Q: How does this antibody Fv sit on its target, a bacterial DUF4279 domain-containing protein?

Target: MDISGSFIFSIKDKRLNFKNIEDNLHIEPTKLIKKGQMVGKLKNFEAPFDIWSFEISITDYKNFFNDLLNLLELLNPYSQYIKEISLNYENVTIDCYLRTKYGQIGFQMDNKIINKLANLGLSLNYHILSYGEAAD

Starting design: VH: QVQLVQSGAEVKKPGSSVKVSCKASGYTDRAYFINWVRQAPGQGLEWMGWIITEISFKYYNPKFKGRVTITADKSTSTAYMELSSLRSEDTAVYYCARPRSYRAMGYWGQGTTVTVSS VL: DIVMTQSPDSLAVSLGERATINCRSSQSLDDGIFGNDLEWYQQKPGQPPKLLIYKEDERASGVPDRFSGSGSGTDFTLTISSLQAEDVAVYYCFHTYENPYTFGGGTKVEIK

Structure prediction before any mutation:
Amino acid sequence: MDISGSFIFSIKDKRLNFKNIEDNLHIEPTKLIKKGQMVGKLKNFEAPFDIWSFEISITDYKNFFNDLLNLLELLNPYSQYIKEISLNYENVTIDCYLRTKYGQIGFQMDNKIINKLANLGLSLNYHILSYGEAAD
Amino acid sequence: QVQLVQSGAEVKKPGSSVKVSCKASGYTDRAYFINWVRQAPGQGLEWMGWIITEISFKYYNPKFKGRVTITADKSTSTAYMELSSLRSEDTAVYYCARPRSYRAMGYWGQGTTVTVSS
Amino acid sequence: DIVMTQSPDSLAVSLGERATINCRSSQSLDDGIFGNDLEWYQQKPGQPPKLLIYKEDERASGVPDRFSGSGSGTDFTLTISSLQAEDVAVYYCFHTYENPYTFGGGTKVEIK
């Protein structure tokens, strides 16, 4: 397996109204974090924000944007709500975490995906961890 | 409180299929993951796949080579696992499980015993 | 697929003594975001598995303090600091680092 990772839809702010999110976004979160909660690999960071997030693992490593399409399908019924909270909360985004053993990878984000992100008012952030010197 | 109740025990012949149900109670108005896990007699645990209950987004363990089908019915809050082309080595207890913390399966059904014999 | 290798296959420990169960993954389970995607489950005869530890060292709600998880890289440990009678069970490690998810082979813990 040469590429692994996940897509995470996140709502972040210094103060989230978790009840409002629960009432309007009918998705069970995979993670809830309260500001000040100790987090990180060694439990040595205070969380700077409240976080509501939903994560899916990449399942189609040759075409991992298919996994993104499934996440966008889940979010689509809530597009109006997501646009509203994006104006009111500090950060409402999708994060793409990619792990690869290669020093170089290439991929294409087609127009269909770009349009679906735009219709939801969402940015897509990339986080790429390359193990090129270790894996190659 | 989340509770998962599975269908009753089944006895099947080789070559047939079985469909195990998993009914969720309590918190049923949202999308969530359901995992399926099996355990043959005297053996360890084996993960079969997951589904997100609101959409056709699912992943199957390739070990089952397209014999497994996982579905969900929102109107009844019930997930299903169907295993086709049954073999004697498919004799096992089949569990449904739901994440509680991150991806960790904190809620488990009681298990459904499936016996495949001629 | 990531192979999860547990040792020992079985372990006999006197009441009140420390039990140590090891799990080794065929590759790193560090997701680079939230830590190690490693979980521990307890299973008693005739019962479904019960979640003990997630994210390598996070104790699930209602799990006694005597259970702790630790590890680094590919080597992980479940520790029962003072074994109680109710801890007699089979213990499984499990990863959710990437699909497919896999269990370790299990470790049976018994009273010596």

A: Every pose and binding effect here is predicted from structure, not measured. Numbering is sequential along each chain, with HC and LC marking the binder's heavy and light chains.

HC Arg30 and Ala31 lie along the target stretch from Glu22 to Glu28, and HC Arg98 forms a salt bridge with target Glu28. HC CDR2 covers target Phe54, Ile56 and Leu74, while HC Tyr102 and Arg103 engage target Glu55. The LC meets target Lys31, Lys41, Lys43 and Arg99.

Q: Verdict on HC Arg98→Trp?

A: Strongly detrimental, as predicted. Arginine pairs with target Glu28, whereas the tryptophan candidate cannot be placed reliably. Trading a complementary charge for a bulky neutral ring is a plausible cause.

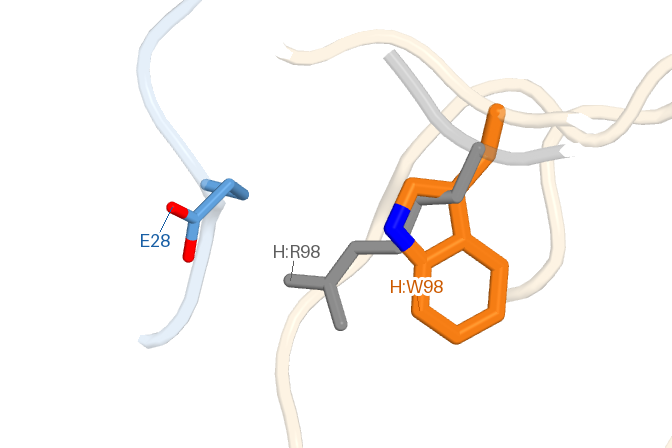
HC Arg98→Trp beside target Glu28, with the old side chain gray, the new one orange and the target blue. Each close-up shows one of several predicted models, with close polar atoms joined by dashes; the description keeps to bonds found in a majority of the models.

Q: If HC Ala31→His were the only difference from the running best, would binding remain the same?

A: No, it is predicted to fall sharply. Alanine's backbone hydrogen-bonds to the backbone of target His26 and Glu28. Histidine yields no trustworthy pose, perhaps because such a close approach leaves little room for a ring.

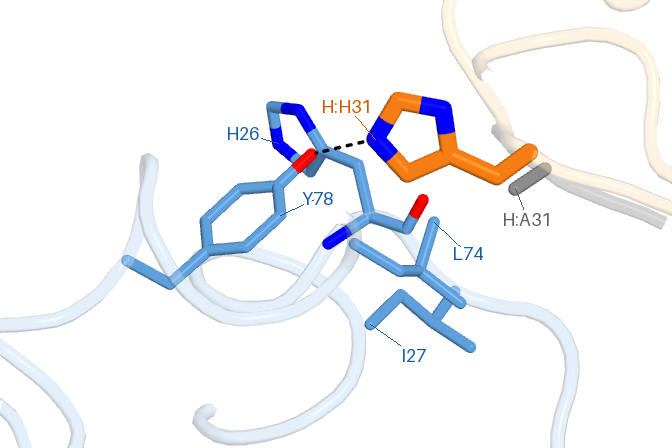
HC Ala31→His with target His26, Ile27, Leu74 and Tyr78.

Q: I need a binder at least as good as the running best. Does HC Phe57→His clear that bar?

A: Yes, and surpasses it in predicted binding. Phenylalanine rests against target Ile56, Asp67 and Asn70. Histidine keeps that packing and adds hydrogen bonds to Asp67 and Asn70, so a polar ring seems to suit this partly polar patch. The change carries forward.

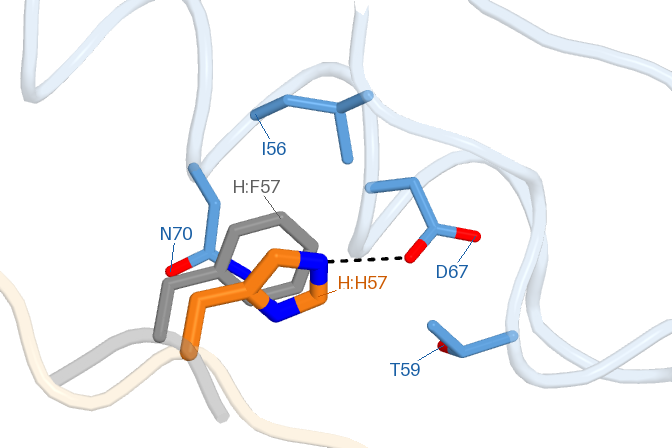
HC Phe57→His with target Ile56, Thr59, Asp67 and Asn70.

Q: What's the binding verdict on HC His57→Ser?

A: Unfavorable: much weaker predicted binding. Histidine both packs and hydrogen-bonds here, while serine gives no dependable model. Polarity alone appears insufficient, possibly because serine is too short to reach the same partners. Histidine stays.

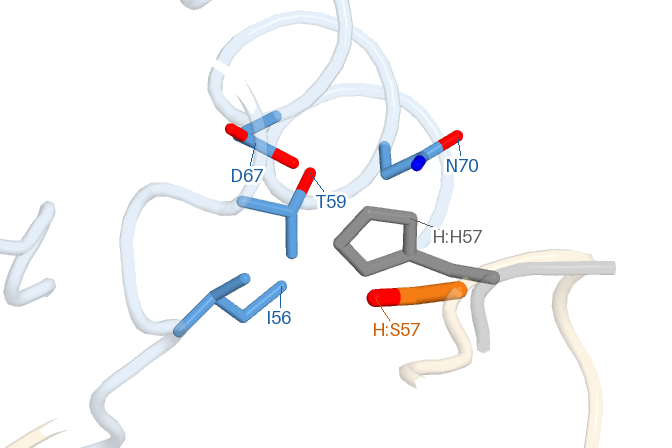
HC His57→Ser with target Ile56, Thr59, Asp67 and Asn70.

Q: How does LC Phe34→Ile compare with the running best in affinity?

A: It is predicted to fall short. Phenylalanine touches target Ile8 and Lys31, but isoleucine keeps only Lys31. Hydrogen bonds elsewhere also go, including that from HC Tyr102 to target Glu55. A branched side chain may fit this surface less well than a flat ring.

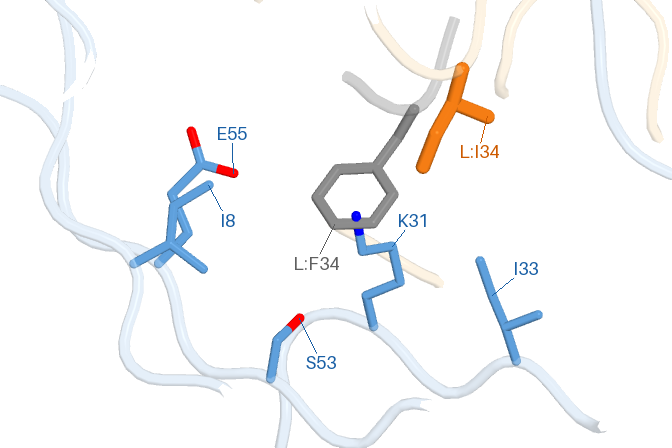
LC Phe34→Ile among target residues including Ile8 and Lys31.

Q: Can I order HC Arg30→Pro without worrying about losing binding?

A: No, binding is expected to drop steeply. Arginine hydrogen-bonds to the backbone of target Glu22 and lies against His26 and Ile27. The proline candidate's position is uncertain. Proline lacks arginine's reach and restricts the backbone, and either could matter.

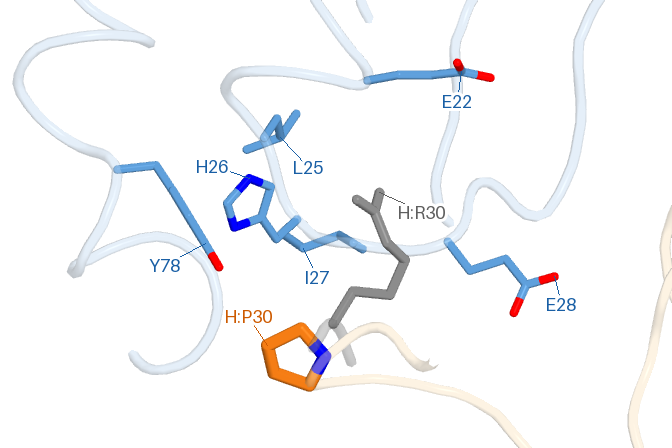
HC Arg30→Pro near target Glu22, His26, Ile27 and Glu28.

Q: Verdict on LC Asn99→Val?

A: Detrimental in the prediction. Asparagine hydrogen-bonds to the backbone of target Ile58. Valine instead leans on target Thr59, and HC His57 loses its bond to target Asp67. The nonpolar contact apparently fails to repay the lost hydrogen bonding.

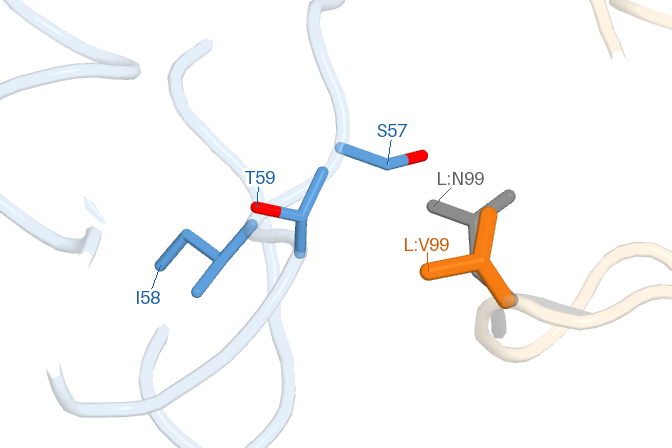
LC Asn99→Val with target Ser57, Ile58 and Thr59.

Q: With LC Asp30→Pro as the only change, would binding stay the same?

A: No, modelled binding decreases greatly. Aspartate forms a salt bridge with target Lys41, while proline makes no lasting contact. LC Asp31 now touches that lysine, but some HC contacts disappear. Lost charge pairing and a stiffer loop may both contribute.

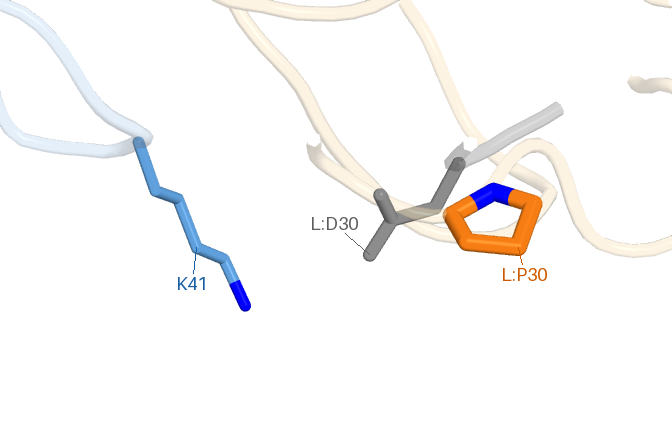
LC Asp30→Pro beside target Lys41.

Q: Is the LC Phe34→Tyr candidate at least as good as the running best?

A: Yes, it is predicted to surpass it, and becomes the running best. Both rings contact target Ile8 and Lys31, and the added hydroxyl shows no hydrogen bond to the target. HC Tyr102 shifts its packing from target Lys31 to Thr30 and Glu55, so the benefit may be indirect.

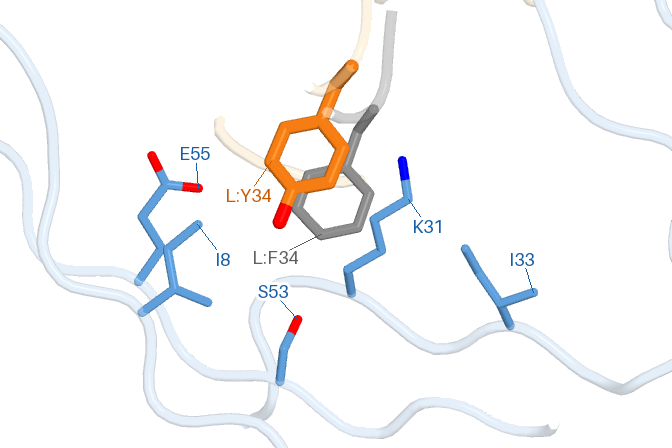
LC Phe34→Tyr with target Ile8, Lys31, Ile33, Ser53 and Glu55.

Q: What's the binding verdict on LC Asn36→Tyr?

A: Indifferent: no real predicted change. Asparagine only grazes target Lys41, whereas tyrosine packs against it. Other contacts come and go, and LC Lys55 ends up near the similarly charged target Lys31. Gains and losses may cancel, and asparagine stays.

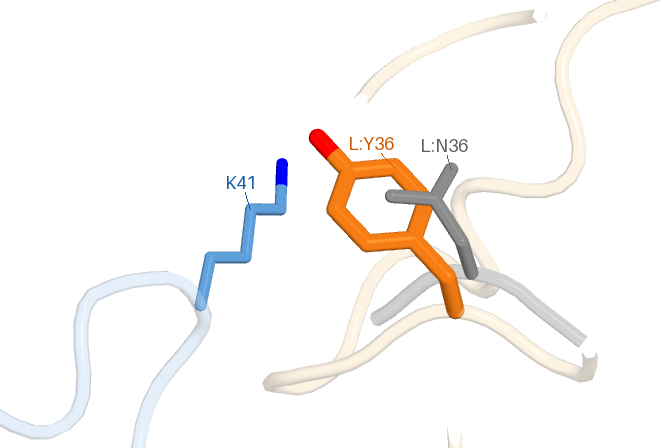
LC Asn36→Tyr beside target Lys41.

Q: How does HC Lys58→Arg compare with the running best?

A: It matches it closely in computed affinity. Neither side chain holds a contact with the target, and both are positive, which probably explains the tie. The change is not kept.

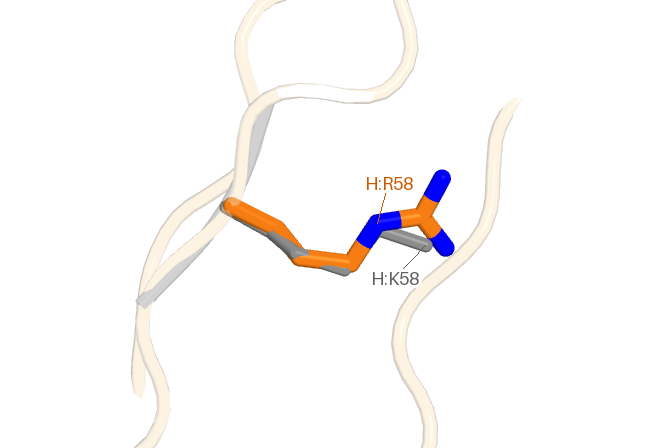
HC Lys58→Arg, with no target residue close enough to draw.

Q: Can I order HC Ile52→Leu without losing binding?

A: Yes, binding is predicted to improve, and the change carries forward. Isoleucine contacts target Ile56, while leucine, branching farther from the backbone, meets Phe54. HC Arg30 gains a salt bridge with target Glu28, although HC His57 loses its bond to target Asp67 and LC Tyr34 leaves target Ile8. Better hydrophobic fit and the new charge pair may outweigh those losses.

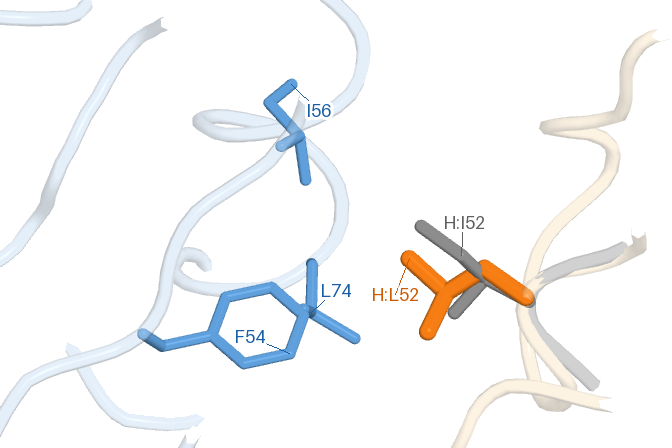
HC Ile52→Leu with target Phe54, Ile56 and Leu74.

Q: Verdict on LC Tyr34→Met?

A: Detrimental, by prediction. Both residues touch target Lys31, so that contact does not explain it. Nearby, LC Asp30 loses its links to target Lys41 and Tyr131, with LC Glu56 taking over the lysine. Together with the isoleucine result, this suggests that an aromatic ring helps seat the loop.

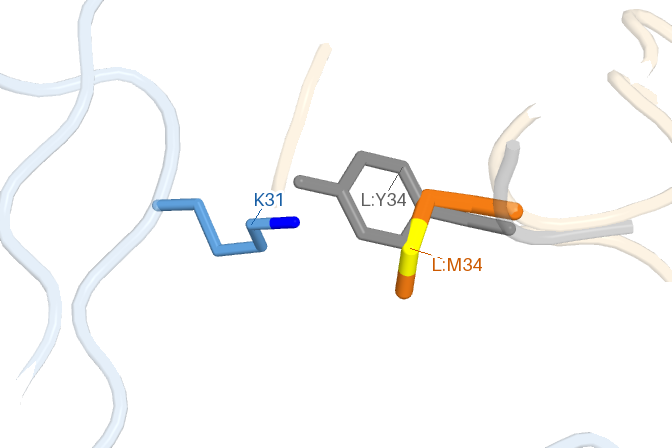
LC Tyr34→Met beside target Lys31.

Q: If HC Arg30→Ser were the only difference, would binding remain the same?

A: No, a large decrease is predicted. In the running best, arginine forms salt bridges with target Glu22 and Glu28. Serine still touches target His26 and Ile27 but engages neither glutamate. Since proline also fares badly, arginine's length and charge both seem useful.

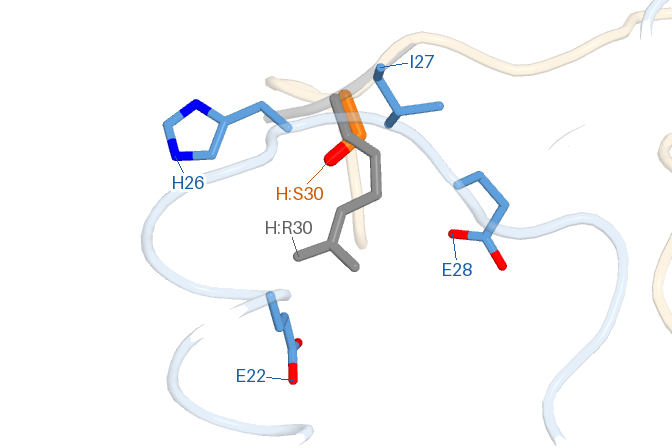
HC Arg30→Ser with target Glu22, His26, Ile27 and Glu28.

Q: Which design comes out best overall?

A: The one carrying HC Phe57→His + LC Phe34→Tyr + HC Ile52→Leu. It is predicted to bind far better than the start, and its interface is modelled with confidence.

Final design: VH: QVQLVQSGAEVKKPGSSVKVSCKASGYTDRAYFINWVRQAPGQGLEWMGWILTEISHKYYNPKFKGRVTITADKSTSTAYMELSSLRSEDTAVYYCARPRSYRAMGYWGQGTTVTVSS VL: DIVMTQSPDSLAVSLGERATINCRSSQSLDDGIYGNDLEWYQQKPGQPPKLLIYKEDERASGVPDRFSGSGSGTDFTLTISSLQAEDVAVYYCFHTYENPYTFGGGTKVEIK

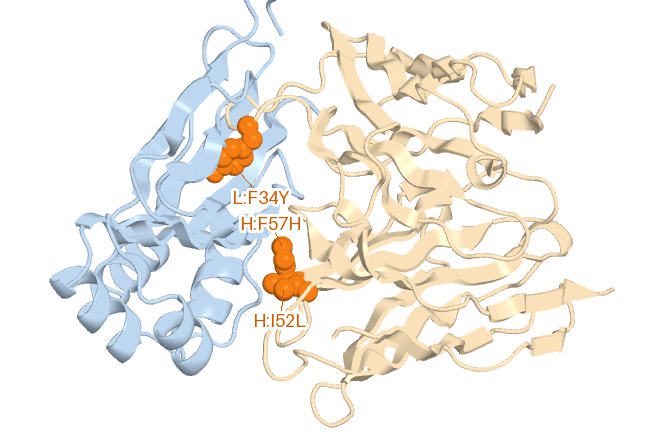
The whole final complex, with the target pale blue, the binder pale orange and the changed side chains as orange spheres.

Q: What does this target want from a binder?

A: The predictions favor complementary charges: arginines at HC 30 and HC 98 facing the acidic patch of target Glu22 and Glu28, and aspartate at LC 30 facing target Lys41. They also favor a small residue at HC 31, where the backbones meet, and a hydrogen-bonding asparagine at LC 99. HC Tyr102 and Arg103 engage target Glu55, though no candidate tests them.

Around those anchors, the predicted gains come from modest changes: histidine at HC 57 to pack and hydrogen-bond with target Asn70, leucine at HC 52 against target Phe54, and an aromatic ring, preferably tyrosine, at LC 34 beside target Lys31. The changes tried at LC 36 and HC 58 make little difference.

The predictions argue against removing the paired charges, putting proline at position 30 of either chain, adding bulk at HC 31, or giving up the rings at HC 57 and LC 34.